Substitutions in a minibinder against a RelE/ParE family toxin

The binder covers a patch of strands, with an adjoining loop and the start of a helix, on a type II toxin-antitoxin system RelE/ParE family toxin from Phenylobacterium sp. The patch combines exposed nonpolar side chains, several arginines and a glutamate. An 81-residue helical binder lies against it, mainly through its first two helices. All structures and binding effects here, however plausible, are predictions and have not been measured.

Target: MSHRVLLSVHARGDLRRLVEHLGGVSPDAAARARQSLLDALASLETLPERARRLPGGVRELPVRFGAYGYAIRFVGEGEVVFVTRIRHGREPD

Starting binder: MEKKEKELFELIVEVIDQFEYYGLQGELAELLYELFKKVVRKNYKNAIKIVEELIKKVEKLDKDLSKIIDILKEIKKKLEE

Predicted structure:
Amino acid sequence: MSHRVLLSVHARGDLRRLVEHLGGVSPDAAARARQSLLDALASLETLPERARRLPGGVRELPVRFGAYGYAIRFVGEGEVVFVTRIRHGREPD
Amino acid sequence: MEKKEKELFELIVEVIDQFEYYGLQGELAELLYELFKKVVRKNYKNAIKIVEELIKKVEKLDKDLSKIIDILKEIKKKLEE
């Protein structure tokens, strides 16, 4: 069962900022983080409902990377997965 | 994806962000998710009804939430196009 995964403008900006921040410290780590995030985004095409549920219908998929990793937040309906934000794993917002 | 639908989703994300910033949860967050579902289903008539309910409920809160109201009004305008 396939889903159409769409990134909001905010989520695309989040991805850029997270990777660029890490790139200032380690370009190799930034490349690996980007790939890990892209792989996680692609995984939402098949089983997005496995991600933990947050209030208001938002779901959160953790992404392992380094000590704390990242979290992808999204909403879904039917065959649409709309990624709303991408956050560092320890960043409350 | 159609431009109108994408613009509606982006505005909904802005409301989600504002709800998180102000700690708005419960019924308001569930209505916002219902709005998203109606837009996915292109049920714009019922989406408009949900937006109107959201505006009414947010206006009753004892906080300056005019930015949220402005975004909700923009969503309503886009749905009516």
């Amino acid at each position: 069962m396939s889903h159409r995964v769409l990134l909001s403008v905010h989520a695309r900006g989040d991805l850029r900022r997270l990777v660029e921040h890490l790139g200032g410290v380690s370009p190799d780590a930034a490349a690996r983080a980007r790939q890990s995030l892209l792989d996680a985004l692609a995984s939402l095409e098949t089983l997005p409902e496995r991600a933990r549920r947050l209030p208001g219908g938002v779901r959160e998929l953790p992404v392992r990377f380094g000590a704390y990793g990242y979290a992808i937040r999204f909403v879904g309906e039917g065959e649409v997965v709309f990624v709303t934000r991408i956050r560092h794993g320890r960043e409350p917002d | 994806m159609e431009k109108k639908e994408k613009e509606l989703f982006e505005l909904i994300v802005e409301v989600i962000d504002q709800f998180e910033y102000y700690g708005l949860q419960g019924e308001l967050a569930e209505l916002l998710y219902e709005l998203f579902k109606k837009v996915v289903r292109k049920n714009y008539k019922n989406a408009i009804k949900i937006v109107e309910e959201l505006i009414k409920k947010v206006e009753k809160l004892d906080k300056d939430l005019s930015k949220i109201i402005d975004i909700l009004k923009e969503i309503k305008k886009k749905l009516e196009e």

Each mutant is built on and compared with the reference, the best design so far. Substitutions are always in the binder.

1. A29G removes the methyl group of Ala29, which sits in helix 2 and grazes target Gly56. In this variant, the binder's predicted hold on the target is essentially unchanged. Gly29 grazes the same residue, so the methyl seems to add little. The starting design remains the reference.

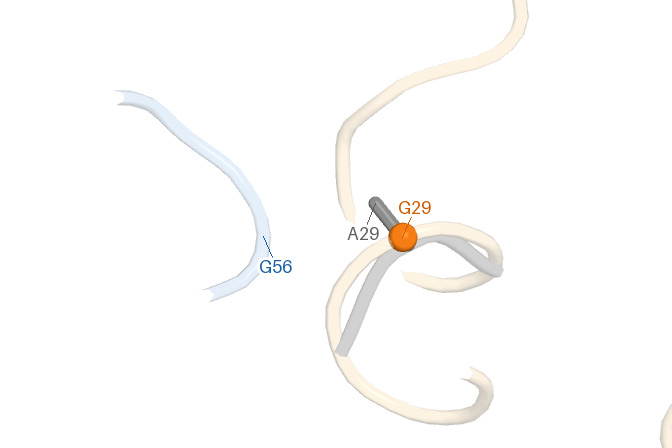
A29G beside target Gly56, with the old side chain in gray, the new one in orange and target residues in blue. Each close-up shows one of several predicted models, with close polar atoms joined by dashes; some don't hold up in repeat predictions, and the text doesn't count them.

2. Consider E14S+I16F, in helix 1, where Glu14 brushes target His10 and Ile16 brushes target Thr84. Relative to the reference, predicted affinity is lowered. Ser14 stays marginal, Phe16 reaches target Val58 and Val75, and binder Asp17 gains contact and a hydrogen bond with His10. These added contacts do not explain the loss, and the pair is dropped.

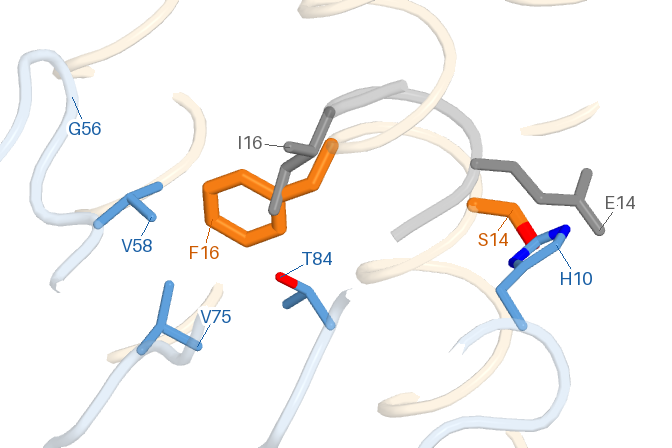
E14S+I16F with target His10, Gly56, Val58, Val75 and Thr84.

3. E10N replaces a helix 1 glutamate that rests against target Ser8 and Val9 and hydrogen-bonds to the Val9 backbone. With this substitution, affinity will probably stay put. Asn10 loses the packing but keeps the hydrogen bond, which apparently needs no negative charge. The reference stands.

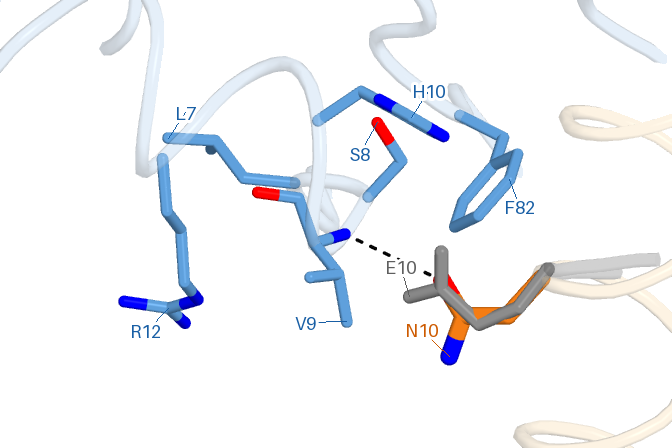
E10N with target Leu7 through His10, Arg12 and Phe82.

4. E10W+F36H changes the same glutamate along with Phe36, which lies in helix 2 against target Val75, Gly76, Glu77 and Phe82. The binder's modelled hold is far weaker. No reliable bound arrangement emerges, and the mutant is discarded. Tryptophan may be too bulky for the backbone hydrogen-bond site, or histidine too polar for a largely nonpolar patch; the effects cannot be separated.

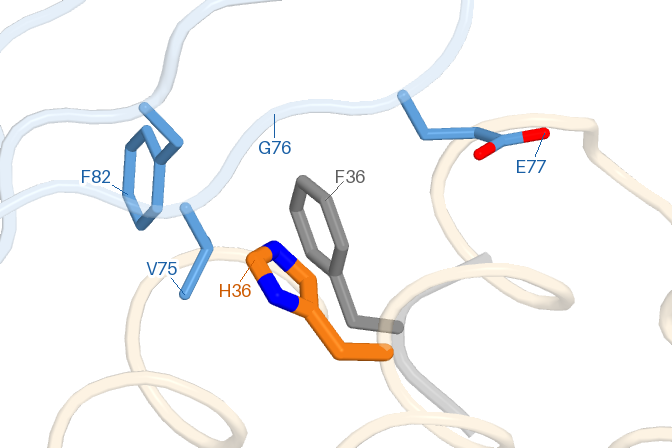
F36H, laid onto the earlier design's pose, with target Val75, Gly76, Glu77 and Phe82.

5. Consider E10N+A29G, which alters both the glutamate bonded to target Val9 and the alanine beside target Gly56. Computed affinity is raised. Asn10 keeps the backbone hydrogen bond and also leans on Val9, while Gly29 still only skims Gly56. Neither substitution helps alone, and these small contact differences do not explain why they help together. This mutant becomes the reference.

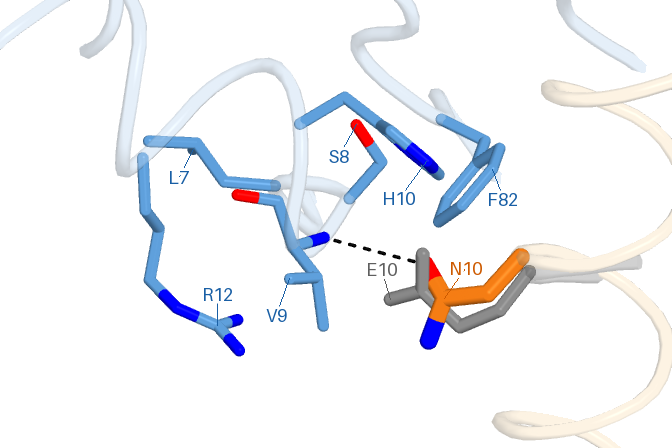
E10N with target Leu7, Ser8, Val9, His10, Arg12 and Phe82.

6. N10D puts a charge back at position 10, where Asn10 touches target Val9 and bonds to its backbone. Affinity is expected to stay about level. Asp10 preserves both contacts, again suggesting that the hydrogen bond matters more than the charge. Binder Lys6 also comes near the like-charged target Arg12. Asn10 is retained.

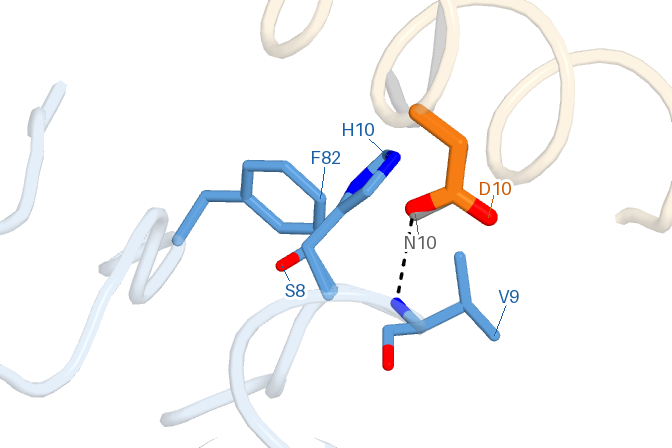
N10D with target Ser8, Val9, His10 and Phe82.

7. E20D+R41H alters two charged anchors: Glu20 in helix 1 forms salt bridges with target Arg73 and Arg87, and Arg41 in helix 2 forms one with target Glu77. The predicted hold is far weaker. Asp20, one carbon shorter, reaches only Arg87, and His41 meets Glu77 with a hydrogen bond in place of the salt bridge. Contacts also shift around target Ser8 and His10. The two lost ion pairs are the likely cause, in unknown proportion, and neither substitution is kept.

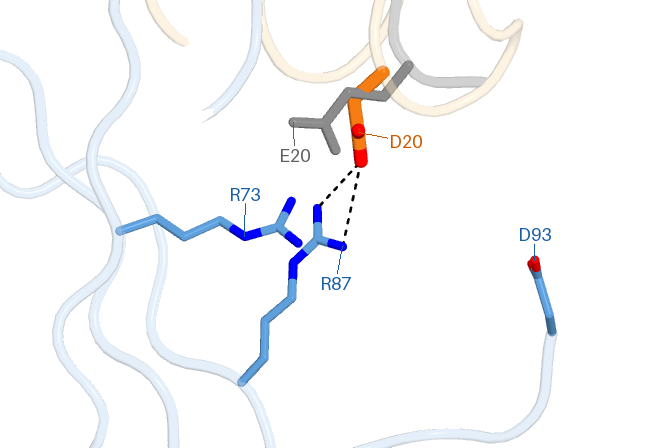
E20D with target Arg73, Arg87 and Asp93.

8. Consider Y33N. Tyr33, in helix 2, covers target Gly56 and Gly57 and hydrogen-bonds to the Gly76 backbone. Predicted affinity is sharply lowered, and the binder no longer settles into a dependable position. Glycines leave backbone exposed for a flat ring to lie on, and asparagine is probably too small to cover them while reaching Gly76. This single substitution ties the loss to position 33, and tyrosine stays.

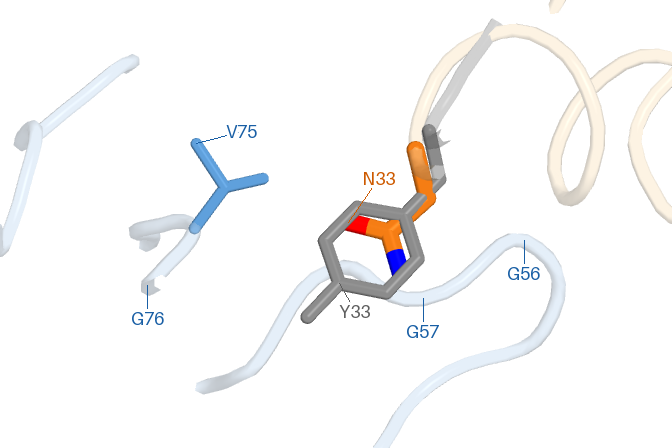
Y33N with target Gly56, Gly57, Val75 and Gly76.

9. E30R+F36V changes two helix 2 residues: Glu30, in light contact with target Gly56 and Gly57, and Phe36, against target Val75, Gly76, Glu77 and Phe82. Affinity will probably decrease greatly. The placement of the binder becomes uncertain. Valine may underfill the space of the ring, while Arg30 brings positive charge toward an arginine-rich target. Either could be responsible, and both are dropped.

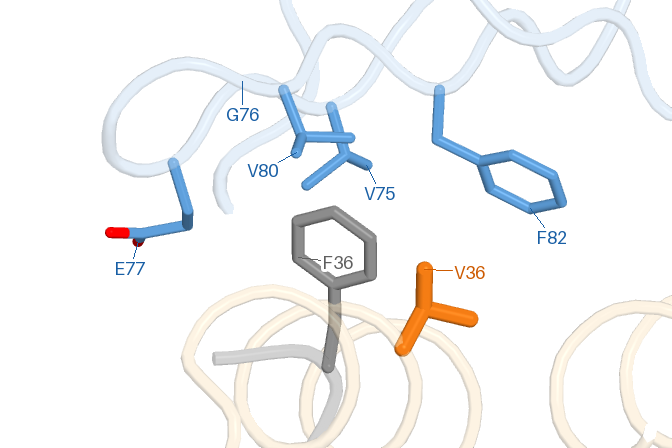
F36V with target Val75, Gly76, Glu77, Val80 and Phe82.

10. E20A+V40L replaces the glutamate bridging target Arg73 and Arg87, and the helix 2 valine nestled against target Glu77 and Val80. The computed hold is much weaker, with no trustworthy complex to inspect. Alanine cannot form salt bridges, and the longer leucine may crowd its site, though neither effect is isolated. The reference is unchanged.

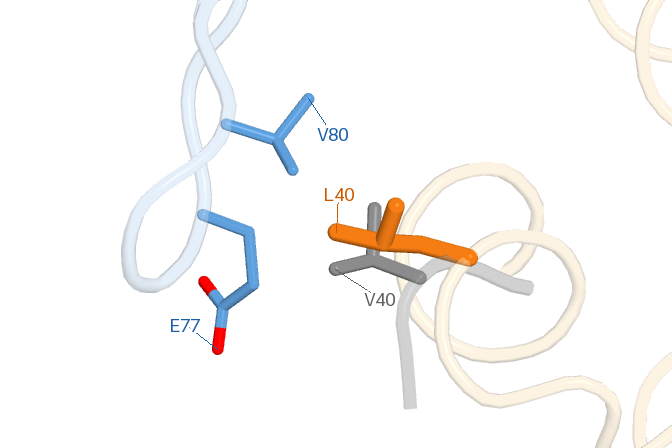
V40L with target Glu77 and Val80.

11. Consider M1F+K37I. Met1, in the N-terminal loop, touches target Leu6, and Lys37, in helix 2, lies along target Glu77. Modelled affinity is greatly lowered, and the binding mode is unresolved. A rigid ring may fit less readily than methionine, or isoleucine may be a poor neighbour for an acidic side chain. The pair is set aside.

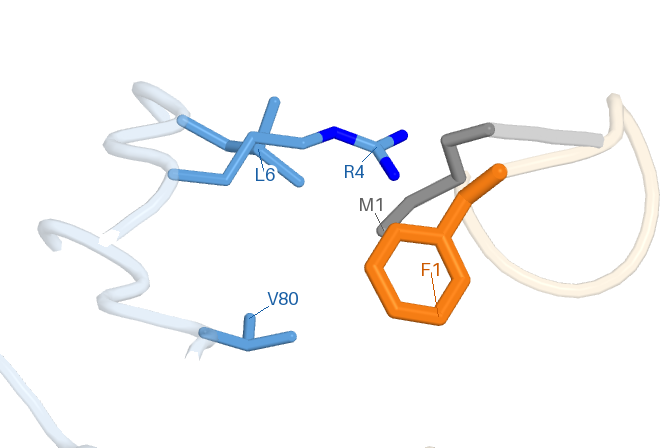
M1F with target Arg4, Leu6 and Val80.

12. K6E+G26T changes Lys6 in helix 1 and Gly26 in helix 2, neither of which has a persistent target contact in the reference. Affinity is expected to increase greatly. Glu6 forms a salt bridge with target Arg12, turning an occasional like-charge approach into an attraction. Thr26 rests against target Pro55, as binder Gln25 now does too. Both changes plausibly contribute, and they enter the reference together.

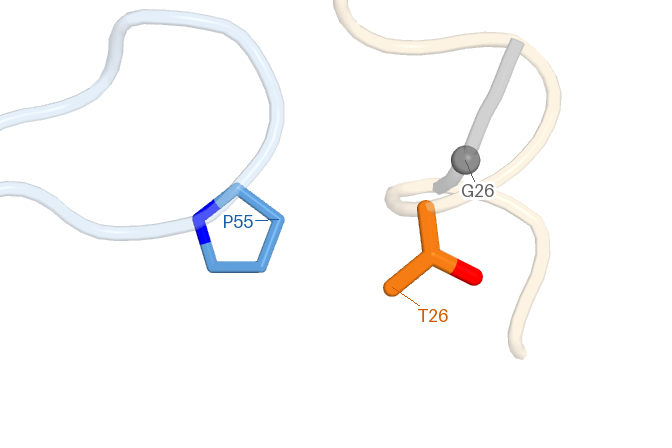
G26T with target Pro55.

13. V58L enlarges binder Val58, a helix 3 residue with no lasting target contact. The predicted hold is about the same. Leu58 also stays clear of the target, which probably explains why this conservative exchange matters so little. Valine is kept.

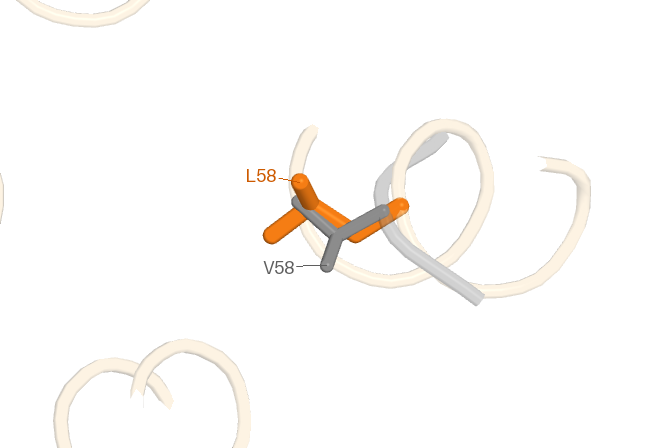
V58L, with no target residue close enough to be drawn.

14. Consider D17E+Q25N. Asp17, in helix 1, pairs with target Arg85 and Arg87, and Gln25, in helix 2, sits against target Pro55. Predicted affinity is lowered. Glu17 keeps both salt bridges and adds packing against Arg85, but the shorter Asn25 only skims Pro55 and Gly56. Binder Val13 and Glu14 lose touch with target His10, while Asn10 gains target Ser8. Looser packing at Pro55 and His10 may account for the loss, and the pair is dropped.

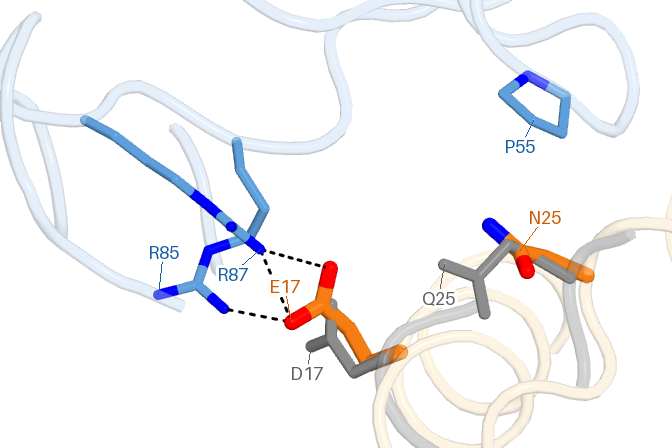
D17E+Q25N with target Pro55, Arg85 and Arg87.

15. F9V+E20Q changes Phe9, which meets target Phe82 from helix 1, and Glu20, the partner of target Arg73 and Arg87. Affinity will probably decrease steeply. No convincing bound structure is found. Glutamine has the reach of glutamate without its charge, so lost salt bridges are a plausible cause, although the branched Val9 may also fit poorly. Neither is carried forward.

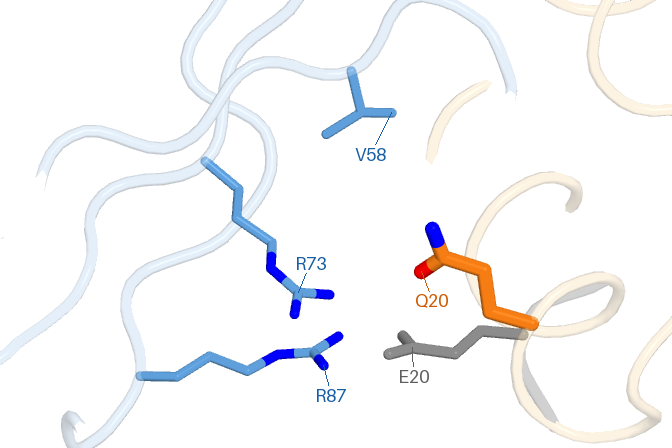
E20Q, laid onto the earlier design's pose, with target Val58, Arg73 and Arg87.

16. F9A removes the ring that binder Phe9 presents to target Phe82. The binder's predicted hold is stronger. Ala9 still touches Phe82, binder Met1 gains target Val80 and Phe82, and Asn10 gains target Ser8. The smaller residue may let this end of the binder settle closer. Since the ring is dispensable, suspicion in mutant 15 shifts toward E20Q, though valine is never tested alone. This mutant becomes the reference.

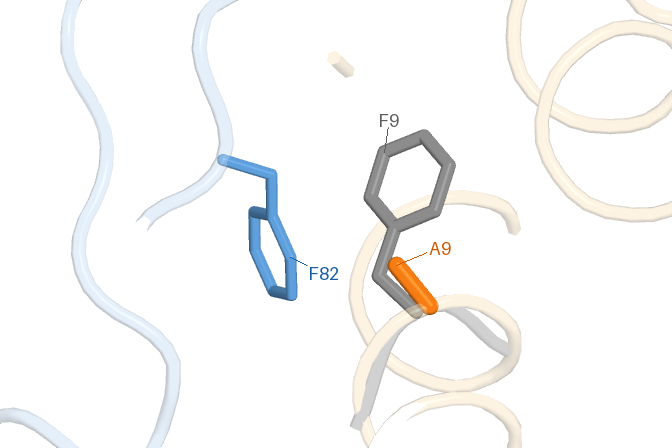
F9A with target Phe82.

The best design overall is mutant 16, which carries K6E+F9A+E10N+G26T+A29G. It is predicted to bind far better than the starting design, with a confidently modelled interface.

Final binder: MEKKEEELANLIVEVIDQFEYYGLQTELGELLYELFKKVVRKNYKNAIKIVEELIKKVEKLDKDLSKIIDILKEIKKKLEE

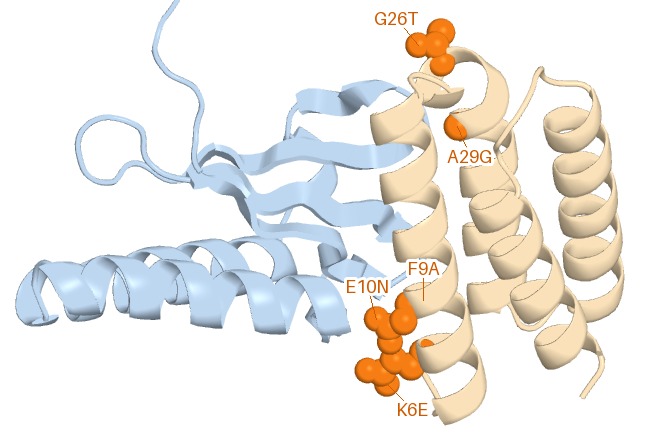
The final complex, with the target in pale blue, the binder in pale orange and side chains that differ from the start as orange spheres.

The predictions favor a binder that covers the target's nonpolar patch and complements the charges around it. Tyr33 has the clearest individual support, with its ring over target Gly56 and Gly57 and its hydrogen bond to Gly76. Binder Met1, Val13, Phe36 and Val40 cover the surface formed by target Leu6, Val75, Val80 and Phe82, where alanine does better than phenylalanine at binder position 9. Position 10 suits a modest polar side chain that can bond to the target Val9 backbone, with asparagine helping when paired with Gly29.

Around this core, the predictions favor acidic Asp17 and Glu20 facing target Arg85, Arg73 and Arg87, Glu30 facing target Arg53, basic Lys37 and Arg41 beside target Glu77, and Gln25 against target Pro55. Glu6 and Thr26 are favored as a pair, although their own contacts are not evident in the final model. The changes to avoid are a small side chain at position 33 and, on the evidence of double mutants only, shortening or neutralizing Glu20 or giving up the phenyl ring at position 36.